Redesigning a minibinder for a TolB N-terminal domain-containing protein

The target is a TolB N-terminal domain-containing protein from the Bacteroidota/Chlorobiota group.

Target sequence: MKYRIWAIVIFYFFTQFAYSQIRVAVIPFQNIDGNMDLNIWSYTLQDTIAKALQEQDIEEKHFRIIPQDSIDLIVAESNLDPNNPQYASDMWETIKLLNAERIITGNFDTKANRILLNVYIYDIKTKLYDPVNCAKDIFKTQEKLLESIPFIVKKLLPALKK

Starting minibinder: MDEERRERFERLFRRFRGRRARFFELLLYLFERAEREGEGSEAGETLRLFEEFAKEAFPEEYRAFAEILRER

This is the structural model for those sequences.
Amino acid sequence: MKYRIWAIVIFYFFTQFAYSQIRVAVIPFQNIDGNMDLNIWSYTLQDTIAKALQEQDIEEKHFRIIPQDSIDLIVAESNLDPNNPQYASDMWETIKLLNAERIITGNFDTKANRILLNVYIYDIKTKLYDPVNCAKDIFKTQEKLLESIPFIVKKLLPALKK
Amino acid sequence: MDEERRERFERLFRRFRGRRARFFELLLYLFERAEREGEGSEAGETLRLFEEFAKEAFPEEYRAFAEILRER
């Protein structure tokens, strides 16, 4: 009896260690500008950031990016719309279905014919973003926005290594 | 755009995987916006940028998309 209980506790403890890599979801970015011509950026930023992060840890030794097909399914089932003013709060209800520990997302607006982009990494349990490992106030023309991806990855990566 | 071309696009997009279908739906939206507003508009500038992106990122899907655009 006593040893069977210890075996269960030891097995449970080892399963916790087996999931040491950080599970990360990259969610569509919120378009707060209101210009529907820019909606394509919501998904382009999601895809390019996820790809660029995965390239930094191809063997998934430190973190694992949740497959985008899984995110697409949950986004569709929940009618999660990055153009909706309620997107930030709706996102938290939607992502409960993901097996993720960290959420990467952000928002963008336009100012003076440039995109103002903010990128955050959140802890799913606290819903707080990491104020050190974020990329705030990226201010670029559309043509140059993707040149910011290496900088974004550099800012986020320390939050994805324990 | 006429109804036949729109139906061809819809059939094409159903063949694409999830987020790629949405990307190309938004690219088509931009094309239609640029036709109304002009190539010098924000929609026109955005369209040109994402056509170049699609050629590099999704070359097979873009070729099929562009084929429908060019047909009369």
């Amino acid at each position: 009896m006593k040893y069977r209980i210890w075996a269960i506790v030891i097995f449970y403890f080892f399963t916790q260690f087996a999931y040491s890599q950080i599970r990360v979801a990259v969610i569509p970015f919120q378009n707060i500008d209101g210009n529907m011509d820019l909606n394509i950026w919501s998904y382009t930023l999601q895809d390019t950031i996820a790809k660029a992060l995965q390239e930094q840890d191809i063997e998934e030794k430190h973190f694992r990016i949740i497959p985008q097909d899984s995110i697409d399914l949950i986004v569709a089932e929940s009618n999660l719309d990055p153009n909706n003013p309620q997107y930030a709060s709706d996102m938290w209800e939607t992502i409960k279905l993901l097996n993720a520990e960290r959420i990467i997302t952000g928002n963008f607006d336009t100012k003076a014919n440039r995109i103002l982009l903010n990128v955050y990494i959140y802890d799913i349990k606290t819903k707080l973003y990491d104020p050190v490992n974020c990329a705030k106030d990226i201010f670029k023309t559309q043509e140059k926005l993707l040149e910011s991806i290496p900088f974004i990855v550099k800012k986020l990566l320390p939050a994805l290594k324990k | 755009m006429d109804e036949e071309r729109r139906e061809r696009f819809e059939r094409l997009f159903r063949r694409f995987r999830g987020r790629r279908a949405r990307f190309f739906e938004l690219l088509l939206y931009l094309f239609e916006r640029a036709e109304r507003e002009g190539e010098g508009s924000e929609a026109g500038e955005t369209l040109r940028l994402f056509e170049e992106f699609a050629k590099e990122a999704f070359p097979e899907e873009y070729r099929a998309f562009a084929e429908i655009l060019r047909e009369r």

Every structure and binding outcome here is computed, and nothing has been measured.

Problem: Leu49, on the binder's third helix, rests against the target's Trp41 and Gln142. What does Leu49Glu do?

Solution: Computed binding goes down sharply, and the binder can no longer be placed reliably on the target. A carboxylate is probably costly to pull out of water and press against a tryptophan ring. The starting design remains the running best.

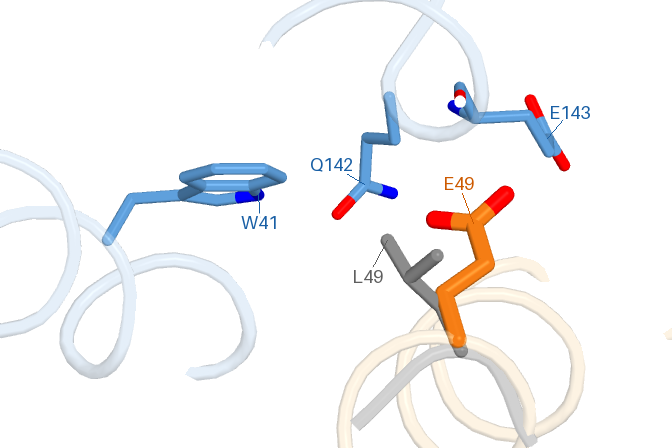
Leu49Glu by target Trp41, Gln142 and Glu143, with the old side chain gray, the new one orange and target residues blue. Each close-up shows one of several predicted models, with close polar atoms joined by dashes; the discussion ignores those that don't recur across predictions.

Problem: The binder's Phe23, on helix 2, touches target Ile40, while its Thr46, on helix 3, hydrogen bonds to target Gln142. How does Phe23Tyr/Thr46Ala fare?

Solution: It comes out far behind in the prediction, with no dependable binding arrangement. Adding a hydroxyl beside a hydrophobic residue could hurt, as could removing one that makes a hydrogen bond. This trial cannot separate the two.

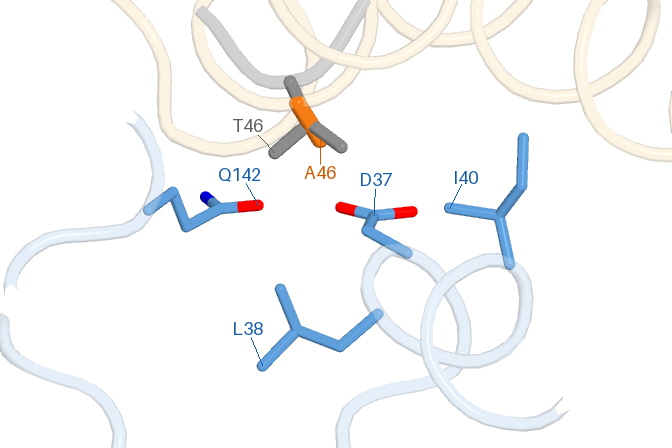
Thr46Ala overlaid on the earlier pose, with target Asp37, Leu38, Ile40 and Gln142.

Problem: Leu49Tyr swaps the binder leucine beside target Trp41 and Gln142 for an aromatic residue. Does a ring suit this spot?

Solution: The variant scores below the running best, though the loss is milder than with glutamate. Its placement is uncertain too. Both results suggest a preference for a moderately sized, nonpolar side chain.

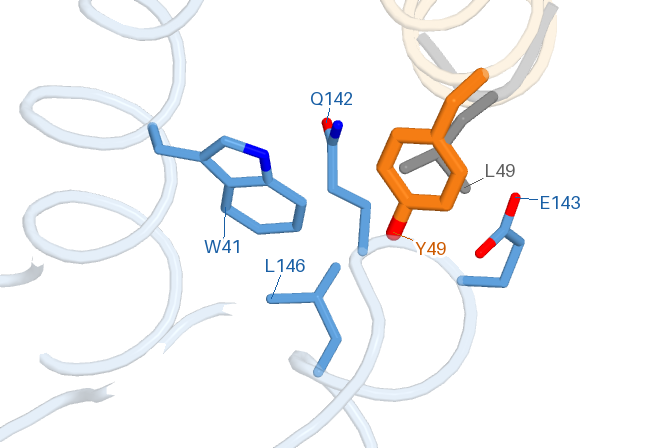
Leu49Tyr with target Trp41, Gln142, Glu143 and Leu146.

Problem: Arg22, on binder helix 2, lies against target Tyr43 and hydrogen bonds to it. What happens with Arg22Tyr?

Solution: The change is predicted to be very damaging, and it yields no trustworthy model of the complex. A rigid ring may be unable to reproduce the reach of arginine's flexible chain, and it also lacks the positive charge.

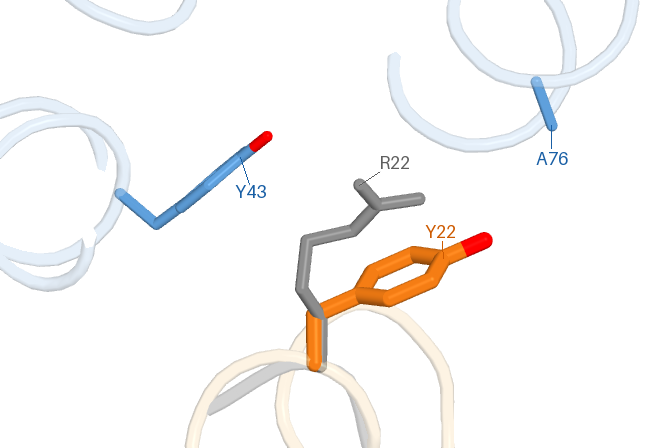
Arg22Tyr overlaid on the earlier pose, with target Tyr43 and Ala76.

Problem: Neither Glu45, on binder helix 3, nor Phe58, in a binder loop, makes a lasting contact with the target. Does Glu45Val/Phe58Tyr matter?

Solution: Computed binding goes up greatly, and both changes enter the running best. Tyr58 hydrogen bonds to target Asp47, Val45 grazes target Glu143, and binder Arg19 gains a hydrogen bond to target Gln68. The new hydroxyl may help, as may removing a negative charge near an acidic target residue, but neither change can take the credit alone.

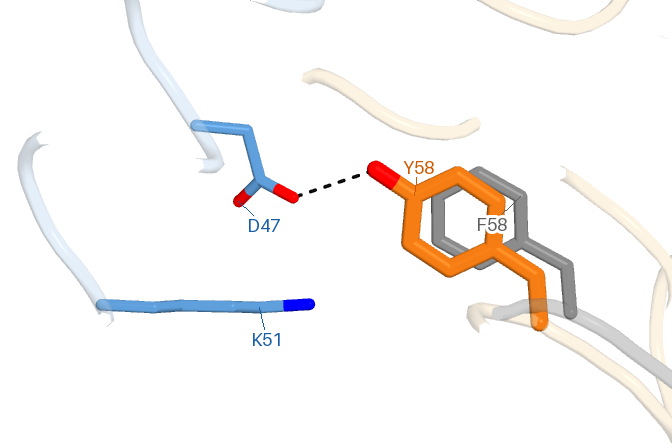
Phe58Tyr with target Asp47 and Lys51.

Problem: Glu42, on binder helix 3, hydrogen bonds to target Asn35 but sits near the like charge of target Asp37. What is the effect of Glu42Gln?

Solution: Predicted binding is essentially unchanged, so the running best keeps Glu42. The glutamine retains the bond to Asn35 and touches target Leu38. Elsewhere, binder Arg19 loses its hydrogen bond to target Gln68, and binder Arg20 is no longer near the positive charge of target Lys51. Small gains and losses may cancel.

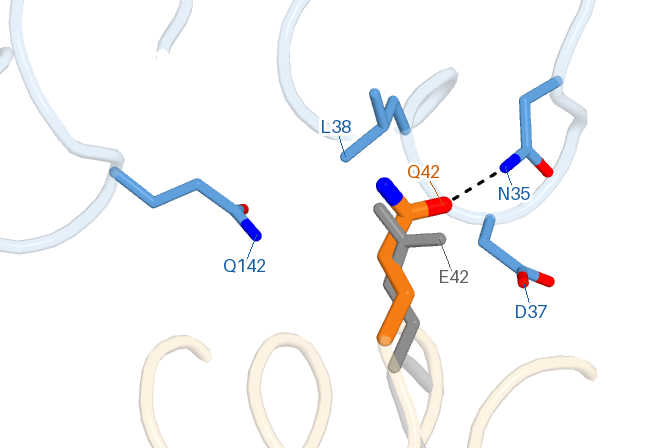
Glu42Gln with target Asn35, Asp37, Leu38 and Gln142.

Problem: Leu26, on binder helix 2, nestles against the target's Asn39, Ile40 and Tyr43. How does the polar replacement Leu26Asn compare?

Solution: It comes out ahead in the prediction and becomes the running best. Asn26 still touches Asn39 and Ile40 but leaves Tyr43. Binder Leu27 now meets target Ile40 and binder Tyr58 settles against target Asp47, while binder Glu42 loses its bond to target Asn35. The smaller side chain may let its neighbours sit more snugly.

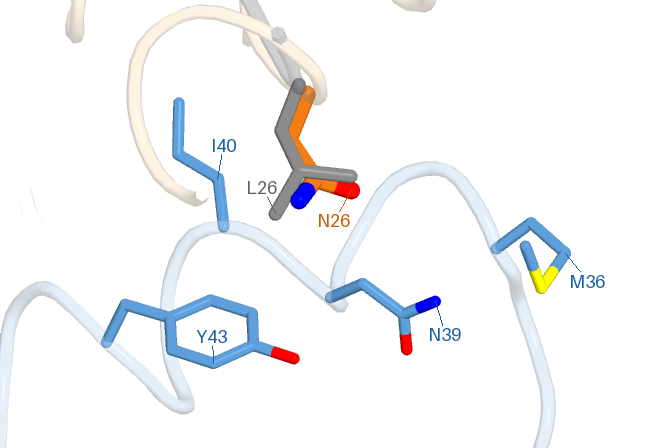
Leu26Asn with target Met36, Asn39, Ile40 and Tyr43.

Problem: Arg19, on binder helix 2, contacts the target's Gln46, Asp47 and Gln68, with a salt bridge to Asp47, a hydrogen bond to Gln68 and a backbone hydrogen bond to target Asp72. What follows from Arg19Gln?

Solution: The change is expected to enhance affinity, and it is carried forward. Gln19 lies against target Tyr43, Gln46 and Asp47, replacing the salt bridge with a hydrogen bond. The backbone of binder Gly18 now bonds to target Asp69, and binder Arg22 reaches target Asp72. A better fit along this stretch plausibly outweighs the lost charge pair.

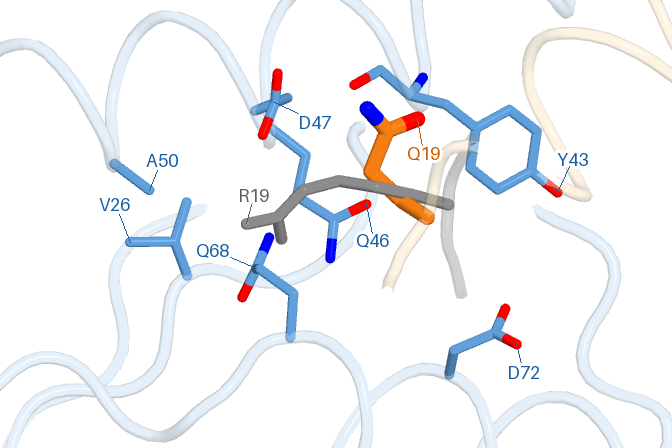
Arg19Gln with target residues including Tyr43, Gln46, Asp47, Gln68 and Asp72.

Problem: Phe50, on binder helix 3, covers the target's Ile40, Trp41 and Thr44. Phe50Met keeps the position hydrophobic, so how does it score?

Solution: It scores far below the running best, and its position on the target becomes uncertain. The patch probably needs the broad, rigid face of a ring, which a slender methionine cannot supply.

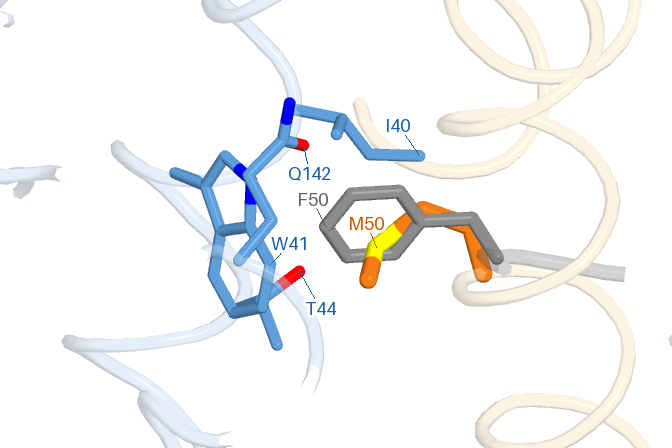
Phe50Met with target Ile40, Trp41, Thr44 and Gln142.

Problem: On binder helix 2, Leu27 touches target Ile40 and Arg33 forms a salt bridge with target Asp37. What does Leu27Tyr/Arg33Met do?

Solution: Computed binding goes down steeply, and the binder docks differently. Tyr27 has no lasting target contact, and Met33 only brushes target Lys96 and Leu97. Crowding near Ile40, loss of the salt bridge, or both could be responsible.

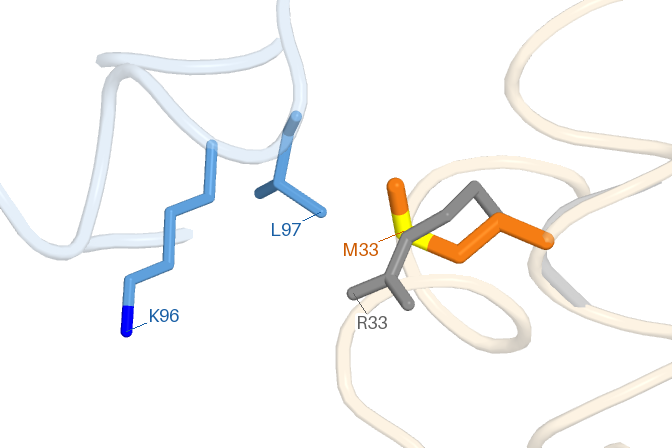
Arg33Met with target Lys96 and Leu97, the old binder overlaid on the new pose.

Problem: Phe53, on binder helix 3, leans on target Thr44 and Leu146. What comes of the larger ring in Phe53Trp?

Solution: This change is expected to reduce affinity. Trp53 keeps both partners and adds target Thr48, so the contacts do not explain the loss. The extra bulk may simply fit less comfortably.

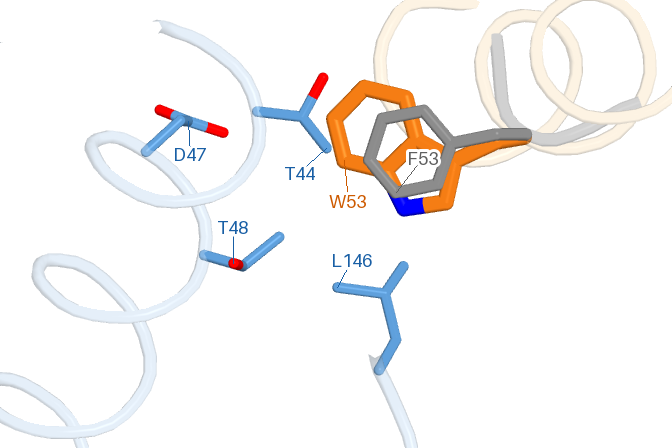
Phe53Trp with target Thr44, Asp47, Thr48 and Leu146.

Problem: Binder Thr46 hydrogen bonds to target Gln142. How does Thr46His, another polar side chain, perform?

Solution: It falls far behind in the prediction. His46 keeps the bond to Gln142 and presses on target Asp37, while binder Tyr29 loses its contact with that aspartate. The ring probably crowds a space that suits the smaller threonine.

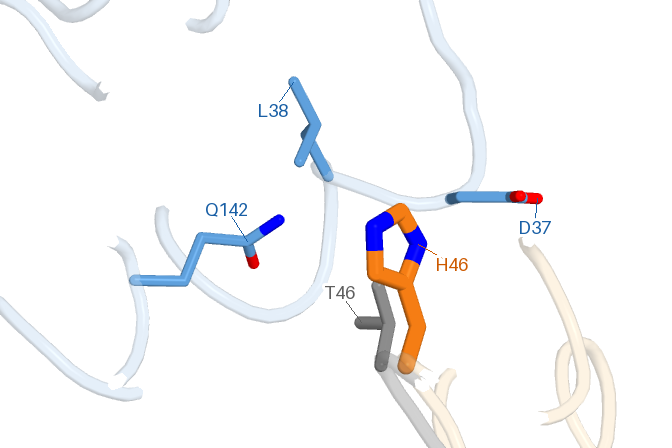
Thr46His with target Asp37, Leu38 and Gln142.

Problem: Binder Phe23 sits against target Ile40, and binder Val45 just reaches target Glu143. What is the result of Phe23Leu/Val45Ile?

Solution: The pair is predicted to be highly damaging. Leu23 touches target Ile40 and Thr44, and Ile45 still only grazes Glu143. Binder Phe53 picks up target Thr48, while binder Arg22 stops resting on target Asp72. These shifts do not clearly explain so large a drop. The lost ring is a suspect, but neither change is tested alone.

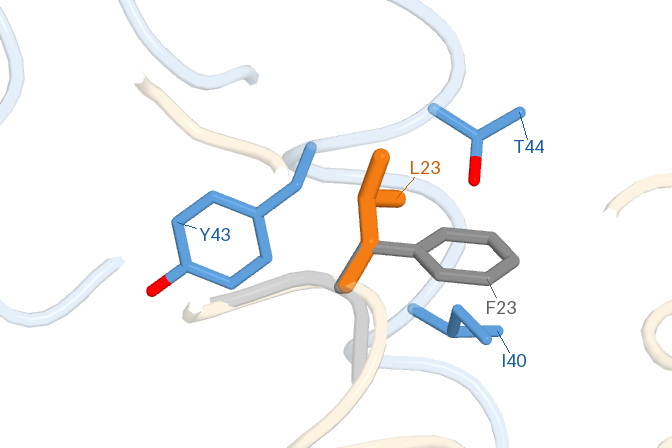
Phe23Leu with target Ile40, Tyr43 and Thr44.

Problem: Leu30, on binder helix 2, fits against target Asp37 and Ile40. What happens when Leu30Gln puts an amide there?

Solution: Computed binding goes down by a wide margin. Gln30 hydrogen bonds to the backbone of Asp37, and binder Tyr29 also gains a bond to that residue, but the leucine's packing is gone. The new bonds apparently cannot repay the lost hydrophobic cover on Ile40, a contact that binder Asn26 keeps despite its own amide.

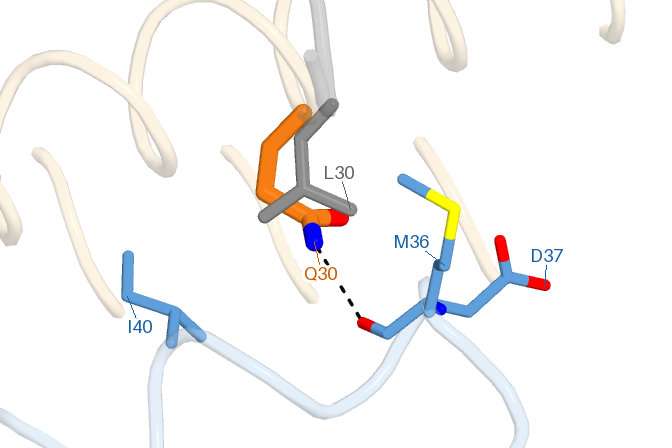
Leu30Gln with target Met36, Asp37 and Ile40.

Problem: Gly18, in a binder loop, bonds through its backbone to target Asp69, and binder Phe53 contacts target Thr44 and Leu146. How does Gly18Phe/Phe53Leu fare?

Solution: It scores far below the running best. Phe18 touches target Leu73 in place of the Asp69 bond, and Leu53 scarcely reaches Leu146. The binder's Gln19, Arg22 and Asn26 lose packing against target Tyr43, Asp72 and Asn39, respectively, while its Glu42 and Ala43 gain contacts around target Asn35, Asp37 and Leu38. Either replacing the flexible glycine or shrinking position 53 might tilt the binder.

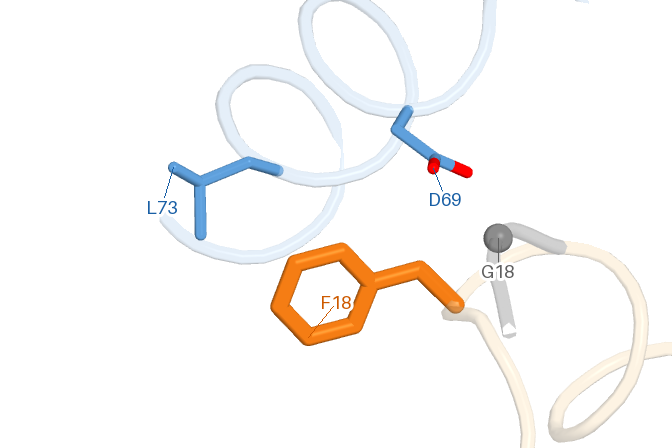
Gly18Phe with target Asp69 and Leu73, the old binder overlaid on the new pose.

Problem: Binder Gln19 touches target Tyr43 and Gln46 and hydrogen bonds to target Asp47, while binder Glu42 now only skims target Asn35. What does Gln19Arg/Glu42Gln do?

Solution: Together they are expected to reduce affinity greatly. Arg19 regains its salt bridge to Asp47, Gln42 bonds to Asn35 and touches target Leu38, and binder Leu49 meets target Trp41. However, the binder's Gly18 loses its bond to target Asp69, and its Arg22 and Asn26 lose packing on target Asp72 and Asn39. Arginine is the likelier cause, since it reverses an earlier predicted gain, whereas Glu42Gln alone is predicted to be tolerated in an earlier design.

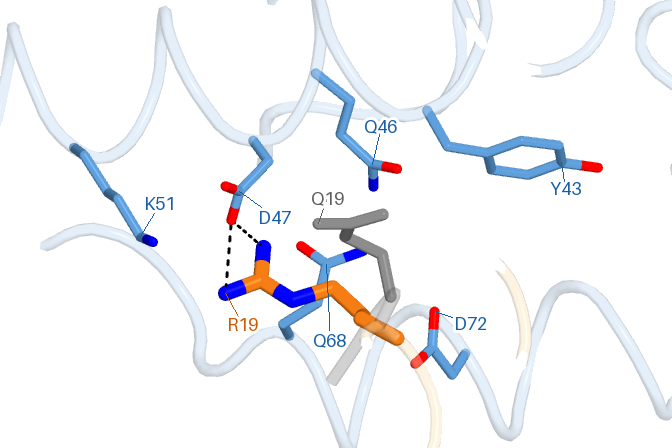
Gln19Arg with target Tyr43, Gln46, Asp47, Lys51, Gln68 and Asp72.

Problem: Binder Arg33 pairs its charge with target Asp37. What is the effect of Arg33Ala by itself?

Solution: The variant comes out far behind in the prediction. Ala33 makes no sustained contact, and the binder adopts another pose. This single change suggests that the salt bridge helps hold helix 2 in position.

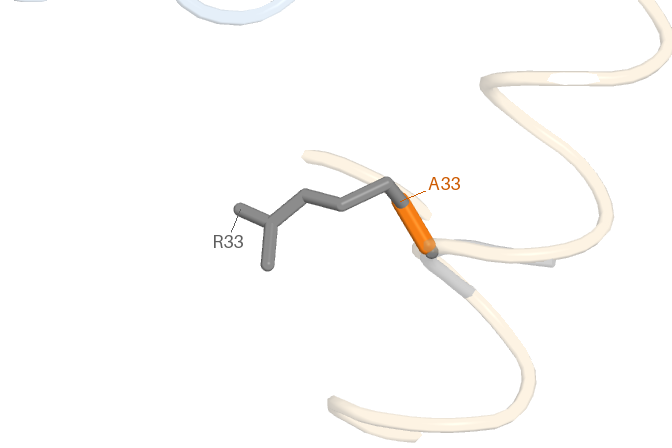
Arg33Ala, the old binder overlaid on the new pose, with no target residue near enough to draw.

The overall best design carries Arg19Gln/Leu26Asn/Glu45Val/Phe58Tyr. Its predicted binding is far above that of the starting design, and its interface is modelled with confidence.

Final sequence: MDEERRERFERLFRRFRGQRARFFENLLYLFERAEREGEGSEAGVTLRLFEEFAKEAYPEEYRAFAEILRER

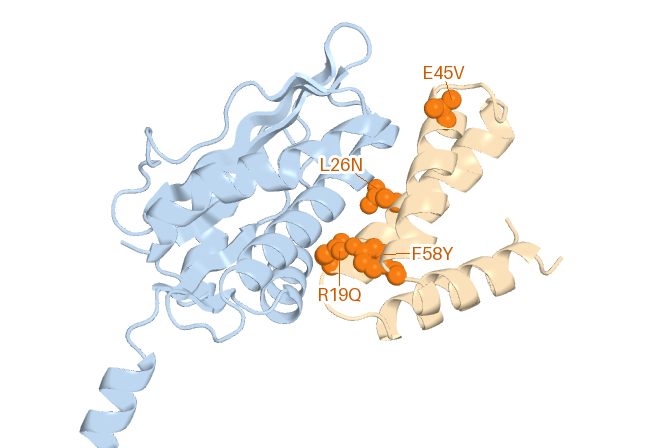
The final complex, with the target pale blue, the binder pale orange and the side chains that differ from the start as orange spheres.

The predictions favor a closely fitted nonpolar surface over the target's Ile40, Trp41, Thr44 and Leu146. The binder supplies it with Phe23, Leu27, Leu30, Phe50 and Phe53, with Leu49 alongside. Single changes support leucine at 30 and 49 and phenylalanine at 50 and 53, while the evidence for 23 and 27 comes only from paired changes.

Around that core, the predictions favor polar partners for a largely acidic rim. The binder's Arg17, Arg22 and Arg33 form salt bridges with target Asp69, Asp72 and Asp37, respectively, though Arg17 is never varied. Its Gln19 and Tyr58 hydrogen bond to target Asp47, and its compact Thr46 bonds to target Gln142. Neutral amides are preferred at binder positions 19 and 26, and Val45 and Tyr58 are predicted to be advantageous as a pair.

The binder changes to avoid, by these predictions, are polar side chains at 30 or 49, extra bulk at 46 or 53, loss of the ring at 50, and loss of arginine at 22 or 33. An added hydrogen bond or salt bridge is no guarantee of better computed binding when it costs packing nearby.